The target is the double-stranded RNA-binding (DRBM) domain of ribonuclease 3 from Leptospira borgpetersenii serovar Hardjo-bovis.

Target sequence: DYKTQLQEYSQKHFKTLPVYRMKGESGPDHSKMFQVSVRIRDQWEASGYGASKKIAEQNAAKELYIRIRR

Starting nanobody, numbered sequentially along the chain: QVQLQESGGGLVQAGGSLRLSCAVSGSISRIEVMDWYRQAPGKQRELVASLSIASGTDYADSVKGRFTITRDNAKNTVYLQMNSLKPEDTAVYYCHAIARPAGGSDLGDEYWGQGTQVTVSS

Modelled complex:
């Protein structure tokens, strides 16, 4: 999964761990969307959205992992 | 609640030494990463030294050979030994940690200290 891939990459190349932050939630009560950011040092950051915190975290990790690997 | 408290800053002559301490308190199951950052007036914050369970130590090029990060696991305290200090080392030094709170929460979160001023006179 992307959280694990991002963690392994971050430890190998940046010597640290990604940090996840809840940024907010929005939408009507029956279809809330969550926004999570992930950051590595002061250098890399991305956001992800999802119907749960865990989905938003995976999407944030995916976005950052793809960007860093470029 | 996790709290980081720096100490050991002050005024020192160039060529001198200081040891900074960062005490970690609160309900913590594991400290994964301990870092020291610094910020001089008008400049961006920069990483100075890092100590990670998984990755060991790492240092900014500007401090290699002069600064050493160590940890006392029994006291939950990390240290930054700063030798051969230069006026360019003048900054507020911040302790930073990625740690897991006790109680089985998600992956670690980050925590910052309040900072301690280091001033190196020529």
């Amino acid at each position: 999964d992307y959280k694990t891939q991002l963690q392994e990459y971050s430890q190998k190349h940046f010597k640290t761990l990604p940090v996840y932050r809840m940024k907010g939630e929005s939408g009507p009560d029956h279809s809330k969307m969550f926004q999570v950011s992930v950051r590595i040092r002061d250098q890399w950051e991305a956001s992800g959205y999802g119907a749960s915190k865990k989905i938003a975290e995976q999407n944030a990790a995916k976005e950052l992992y793809i960007r860093i690997r470029r | 609640q996790v709290q980081l408290q720096e100490s050991g800053g002050g005024l020192v002559q160039a060529g001198g030494s200081l040891r900074l301490s960062c005490a970690v308190s609160g309900s913590i199951s594991r400290i994964e990463v301990m870092d020291w950052y610094r910020q001089a007036p008008g400049k961006q914050r920069e990483l100075v030294a890092s100590l990670s369970i998984a990755s060991g130590t790492d240092y900014a090029d500007s401090v290699k050979g002069r600064f050493t990060i160590t940890r006392d696991n029994a006291k939950n305290t990390v240290y930054l030994q700063m030798n051969s200090l230069k006026p360019e080392d003048t900054a507020v030094y911040y302790c930073h940690a990625i740690a897991r709170p006790a109680g089985g929460s998600d992956l670690g979160d980050e925590y910052w200290g309040q900072g301690t001023q280091v001033t190196v006179s020529s």

All structures and effects on binding described here are computed, and none has been tested by experiment.

For S52E, in the binder's CDR2 loop, the model expects binding to fall sharply relative to the starting design. Ser52 only grazes target Lys15, and with glutamate there the nanobody can no longer be placed reliably. An acid beside a lysine might seem attractive, but this site may be too enclosed for a carboxylate, which is costly to strip of water.

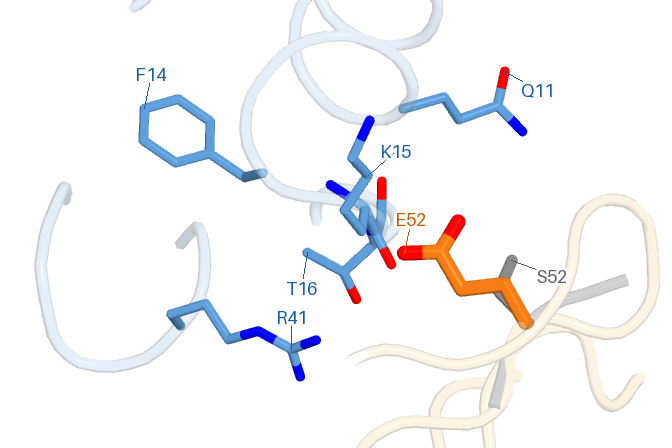
S52E laid onto the earlier pose, with the old side chain gray, the new one orange, and target Gln11, Phe14, Lys15, Thr16 and Arg41 blue. The close-ups each come from a single predicted structure, whose polar contacts are dashed; the text goes by what most predictions agree on, which may be fewer bonds.

If S50P and S52L in CDR2 are introduced with A102R and G108A in CDR3, the predicted verdict for binding is improvement. Position 50 trades a hydrogen bond to target Arg41 for packing against target Lys15, while Leu52 settles against target Gln11 and Lys15. The Ala108 backbone forms a hydrogen bond to target Arg21, and position 102 makes no lasting contact before or after. Binder Val33 also reaches target Thr16, although binder Ala54 and Ser55 lose their contacts. Nonpolar packing around the lysine's hydrocarbon stem plausibly helps, but this variant cannot separate the substitutions. All four are carried forward.

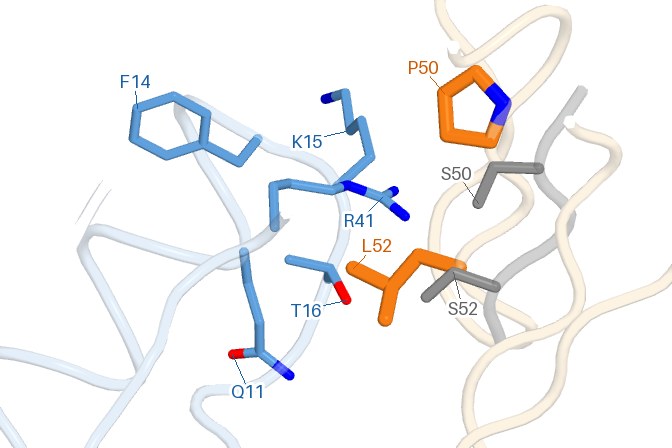
S50P and S52L beside target Gln11, Phe14, Lys15, Thr16 and Arg41.

Under the E32W variant, interaction with the target is predicted to be strongly disfavoured compared with the best design so far. Glu32, in CDR1, rests against target Leu17, whereas the tryptophan version yields no dependable complex. A hydrophobic neighbour does not guarantee room for an indole ring, and the glutamate itself may matter. Glu32 stays.

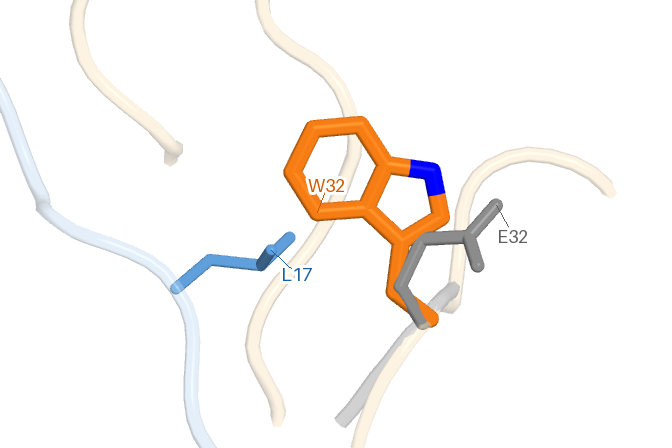
E32W laid onto the earlier pose, next to target Leu17.

For A108W, in CDR3, the model expects binding to fall. Tryptophan lies against target Leu17, but the backbone hydrogen bond from Ala108 to target Arg21 disappears. Accommodating the ring probably shifts the loop away from the target's strand, so alanine is retained.

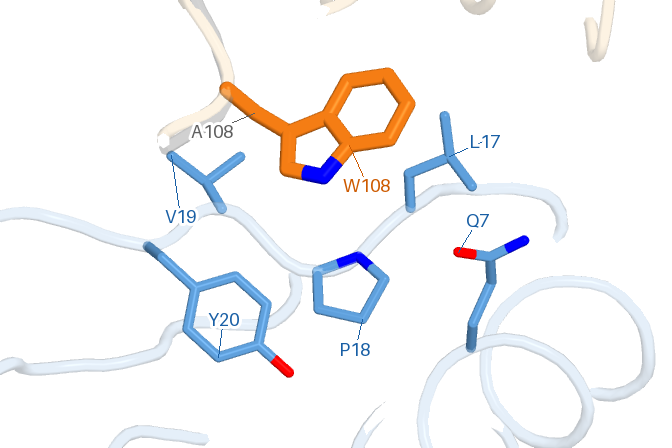
A108W with target Gln7, Leu17, Pro18, Val19 and Tyr20.

If L52F and G56N in CDR2 are combined with D106S and L107I in CDR3, the computed verdict is impaired binding. Phe52 extends the packing at its position to target Thr16 and Leu17, and Asn56, like glycine, only brushes target Lys15. Ser106 forms hydrogen bonds to target Lys3 and Glu57, where aspartate has a salt bridge to the first and a like-charge approach to the second. Ile107 keeps the contact with target Tyr20 and adds Glu57. The lost salt bridge or the bulkier ring could outweigh these additions, and the whole set is dropped.

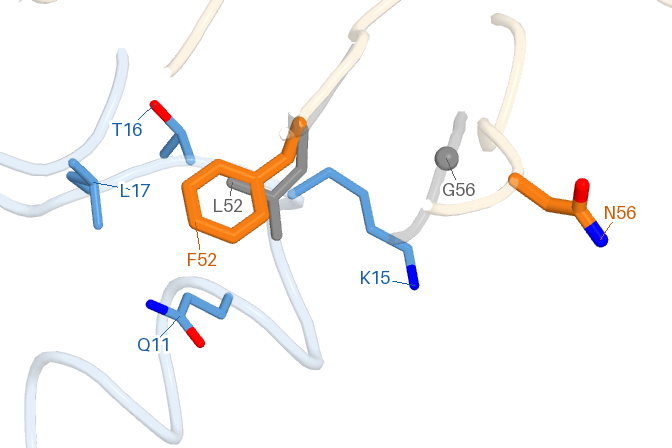
L52F and G56N near target Gln11, Lys15, Thr16 and Leu17.

Under the variant combining V33I, L51R, G104L and E110D, which spans all three CDRs, interaction is expected to be heavily disfavoured. In the best design so far, Val33 lies against target Thr16 and Leu17, Leu51 skims target Lys15, the Gly104 backbone forms a hydrogen bond to target Lys54, and Glu110 pairs with target Arg21 and Arg39. The variant has no trustworthy placement. A shorter acid might miss the arginines, or losing glycine might strain CDR3, but no single substitution can be blamed and none is kept.

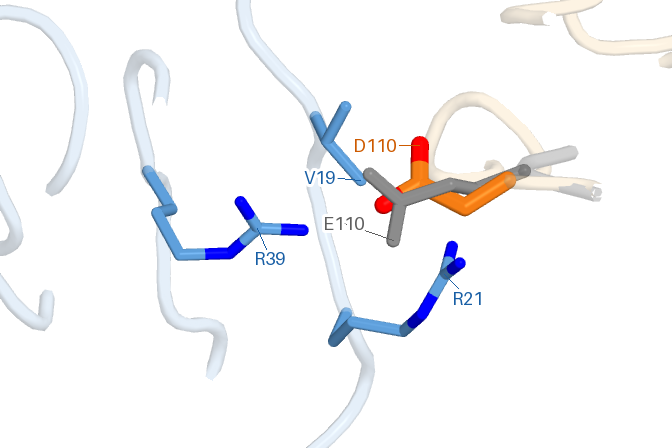
E110D laid onto the earlier pose, with target Val19, Arg21 and Arg39.

For V33Y, in CDR1, the model expects a steep fall in binding. The compact valine fits against target Thr16 and Leu17, while tyrosine leaves the binding mode unresolved. The likely reason is that a long, rigid aromatic side chain cannot fit where the two surfaces already meet. Valine remains.

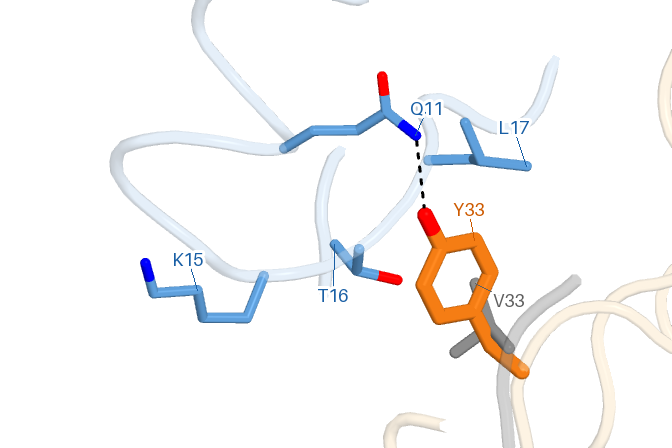
V33Y beside target Gln11, Lys15, Thr16 and Leu17.

If R100W is introduced in CDR3, the predicted verdict is improved binding. Arg100 has only glancing contact with target Gln7 and Leu17, whereas Trp100 packs against that leucine. A broad indole face can cover a nonpolar side chain well, and removing a positive charge may also suit this largely basic surface. Trp100 joins the best design so far.

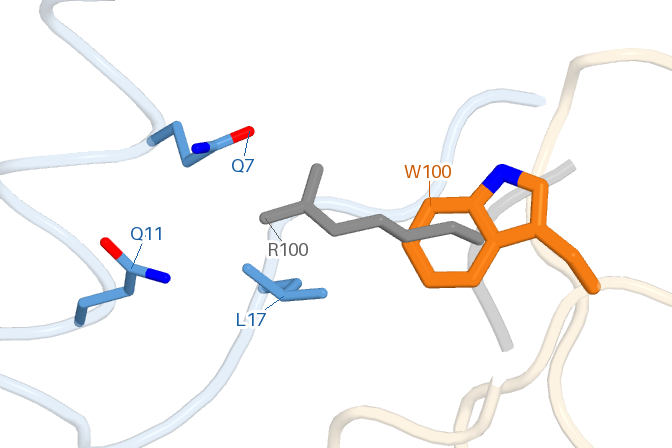
R100W with target Gln7, Gln11 and Leu17.

Under the T57P variant, interaction with the target is predicted to be favoured. Position 57, in CDR2, scarcely reaches target Lys15 with either side chain. The difference appears in its binder neighbours, as Ser55 and the Gly56 backbone both gain hydrogen bonds to that lysine. Proline restricts backbone rotation and may hold the loop in a shape that presents these groups. It is carried forward.

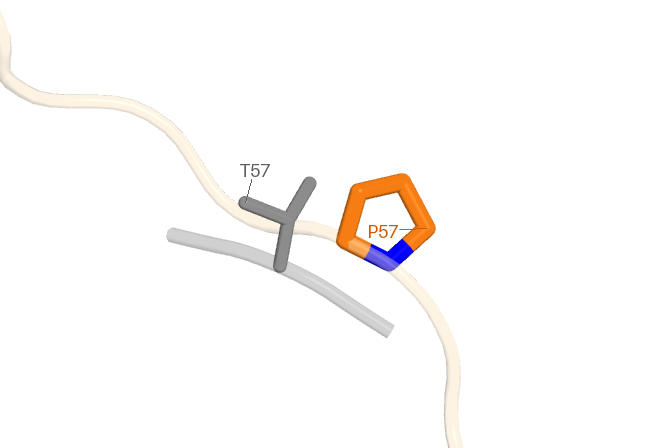
T57P in the binder, with no target residue near enough to be drawn.

For L52W, the model expects binding to drop markedly. In the best design so far, Leu52 nestles among target Gln11, Lys15, Thr16 and Leu17. With tryptophan, no convincing arrangement of the two proteins emerges, suggesting that this niche is too small for a fused ring. Leucine is kept.

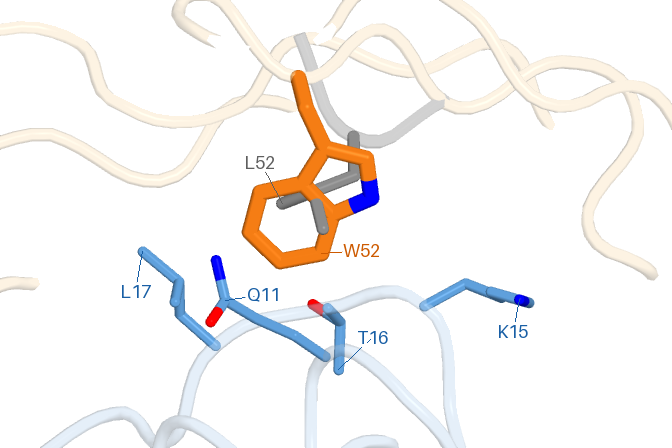
L52W among target Gln11, Lys15, Thr16 and Leu17.

If L52F is introduced alone, the computed verdict for binding is severe impairment. Leucine's close fit again gives way to an uncertain complex, so even the smaller aromatic ring seems unsuitable and is not adopted. Phe52 does find a place in the earlier combined variant, but that binder differs at several positions, including 57 and 100, and tolerance for bulk may depend on this context.

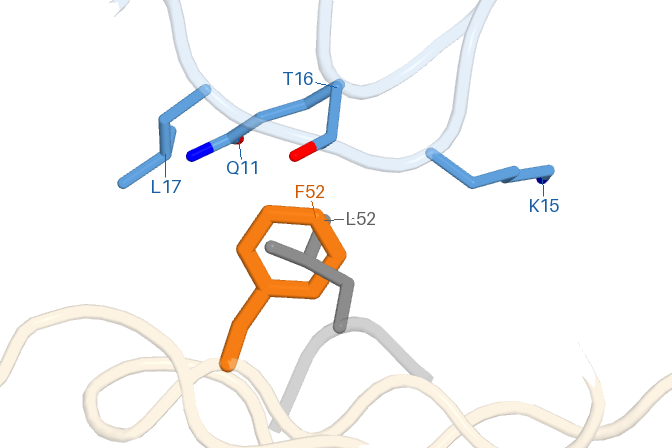
L52F with target Gln11, Lys15, Thr16 and Leu17.

Under the W100K variant, interaction is expected to be disfavoured. Lysine finds no stable partner to replace tryptophan's packing against target Leu17, and binder Val33 loses its hold on that leucine too. Both lysine and arginine thus trail tryptophan, which supports a preference for a broad nonpolar surface over a flexible cation. Trp100 stays.

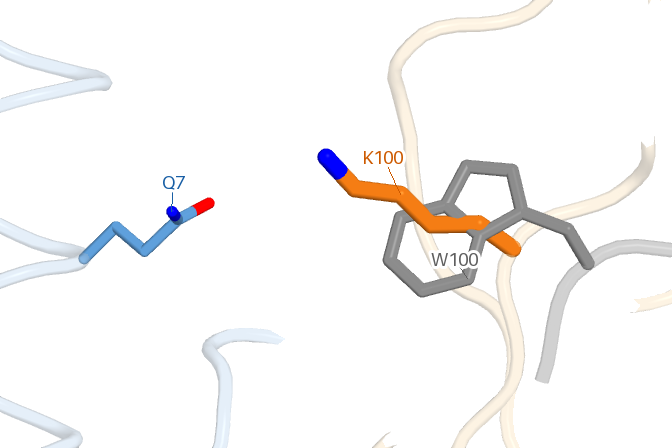
W100K near target Gln7, with the earlier binder laid onto the new pose.

For P50S, which restores the starting residue, the model expects a large fall in binding. Serine replaces proline's packing against target Lys15 with hydrogen bonds to that residue's backbone and to target Arg41. Meanwhile, binder Ser55 and Gly56 lose their hydrogen bonds to the lysine. This reversal isolates Pro50 as important in the current design, probably because it both supplies nonpolar contact and shapes CDR2. Proline is retained.

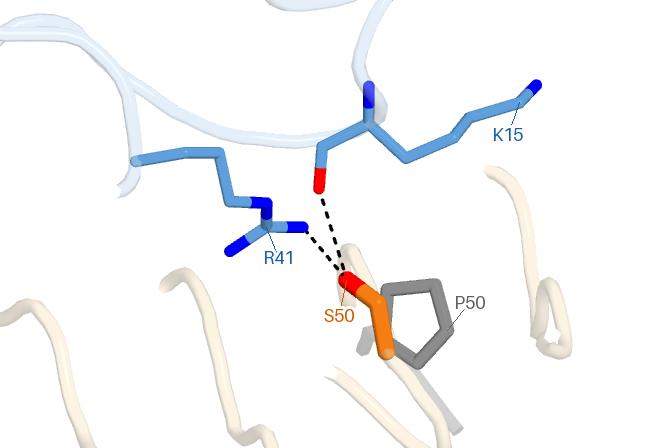
P50S beside target Lys15 and Arg41.

If L52N is introduced, the predicted verdict is greatly impaired binding. Of leucine's target partners, asparagine keeps only Lys15. The hydrogen bonds from binder Ser55 and Gly56 to that lysine vanish, as does a salt bridge between binder Asp106 and target Lys54. Because asparagine is close to leucine in size but polar, the result suggests that the site needs hydrophobic character as well as fit. Leu52 remains.

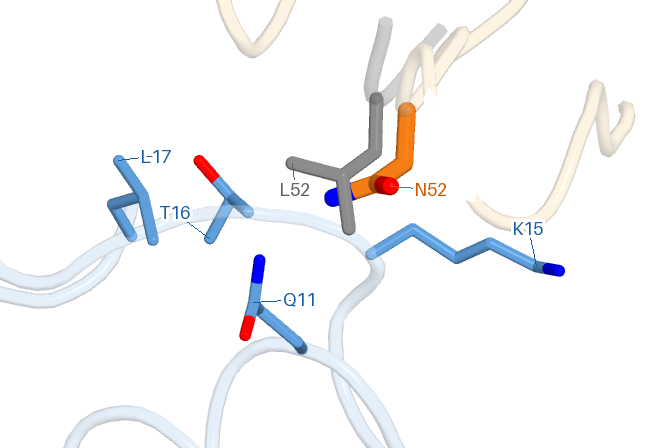
L52N among target Gln11, Lys15, Thr16 and Leu17.

Under the E32L variant, the modelled interaction is disfavoured. Leucine touches target Leu17 just as glutamate does, but binder Val33 loses target Thr16, and binder Ser55 and Gly56 lose their hydrogen bonds to target Lys15. Since both hydrophobic replacements fare worse, glutamate may offer useful charge or solvation while its stem provides the packing. It is kept.

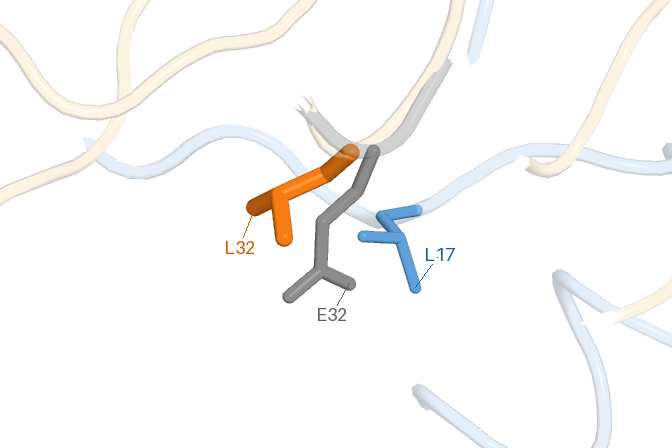
E32L next to target Leu17.

For D35E, in CDR1, the model expects binding to fall. Either acid forms a salt bridge with target Arg41, yet with glutamate binder Val33 no longer meets target Thr16. The extra methylene may preserve the ion pair only by displacing nearby packing, so aspartate stays.

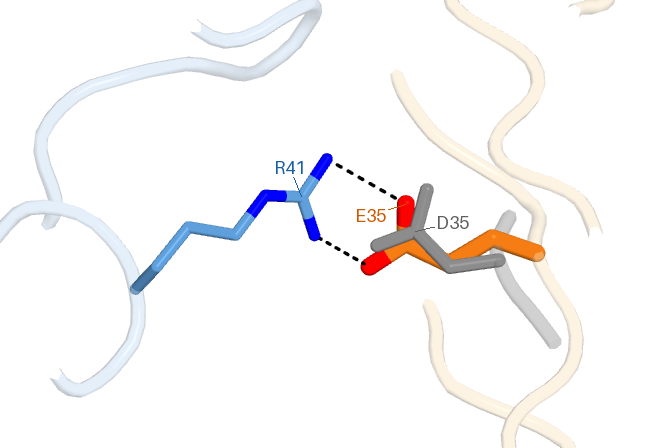
D35E with target Arg41.

If A108G is introduced, the predicted verdict for binding is essentially no change. In the best design so far, Ala108 no longer shows its backbone hydrogen bond to target Arg21 and only skirts target Val19 and Tyr20, as does glycine. Binder Gly56 loses its hydrogen bond to target Lys15 without evident cost. The methyl group appears to contribute little, and with nothing gained by removing it, alanine remains.

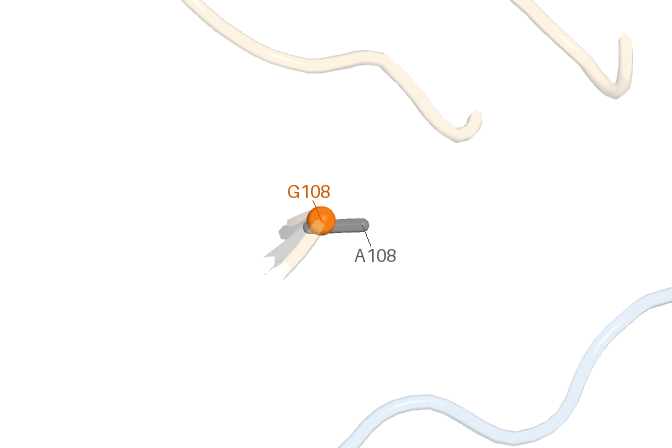
A108G in the binder, with no target residue within drawing range.

The best design overall carries S50P, S52L, T57P, R100W, A102R and G108A. It is predicted to bind far better than the starting nanobody, and its interface is modelled with confidence.

Final sequence: QVQLQESGGGLVQAGGSLRLSCAVSGSISRIEVMDWYRQAPGKQRELVAPLLIASGPDYADSVKGRFTITRDNAKNTVYLQMNSLKPEDTAVYYCHAIAWPRGGSDLADEYWGQGTQVTVSS

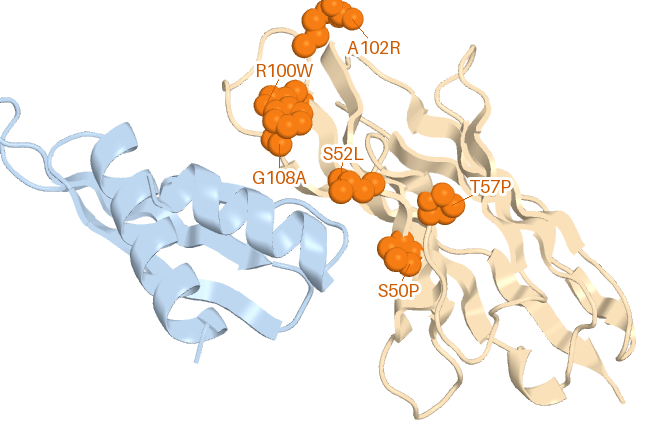
The whole final complex, with the target pale blue, the binder pale orange and the side chains that differ from the start as orange spheres.

The predictions favour a binder that fits closely around the target loop from Lys15 to Leu17. Target Lys15 is served by packing from binder Pro50, Leu52 and Asp58 and by hydrogen bonds from Ser55 and Gly56, with Pro57 probably shaping the loop. Target Leu17 is covered by binder Glu32, Val33, Leu52, Ile98 and Trp100. Among the residues tried, the binder does best with proline at 50 and 57, a medium aliphatic side chain at 52, a compact one at 33 and a large aromatic at 100.

Around this patch, the favoured design matches charges. Binder Asp35, Asp106, Asp109 and Glu110 pair with target Arg41, Lys54, Arg21 and Arg39, respectively, while binder Leu107 rests on target Tyr20. From the framework, Arg45 pairs with target Asp42, and Tyr37 and Leu47 engage target Arg41.

The predictions argue against aromatic residues at binder positions 32, 33, 52 and 108, polar or charged replacements for Leu52, a cation at 100, a hydrophobic replacement for Glu32, a longer acid at 35 and a return to serine at 50. A new contact is not enough on its own, and should be weighed against the packing and loop shape it may disturb.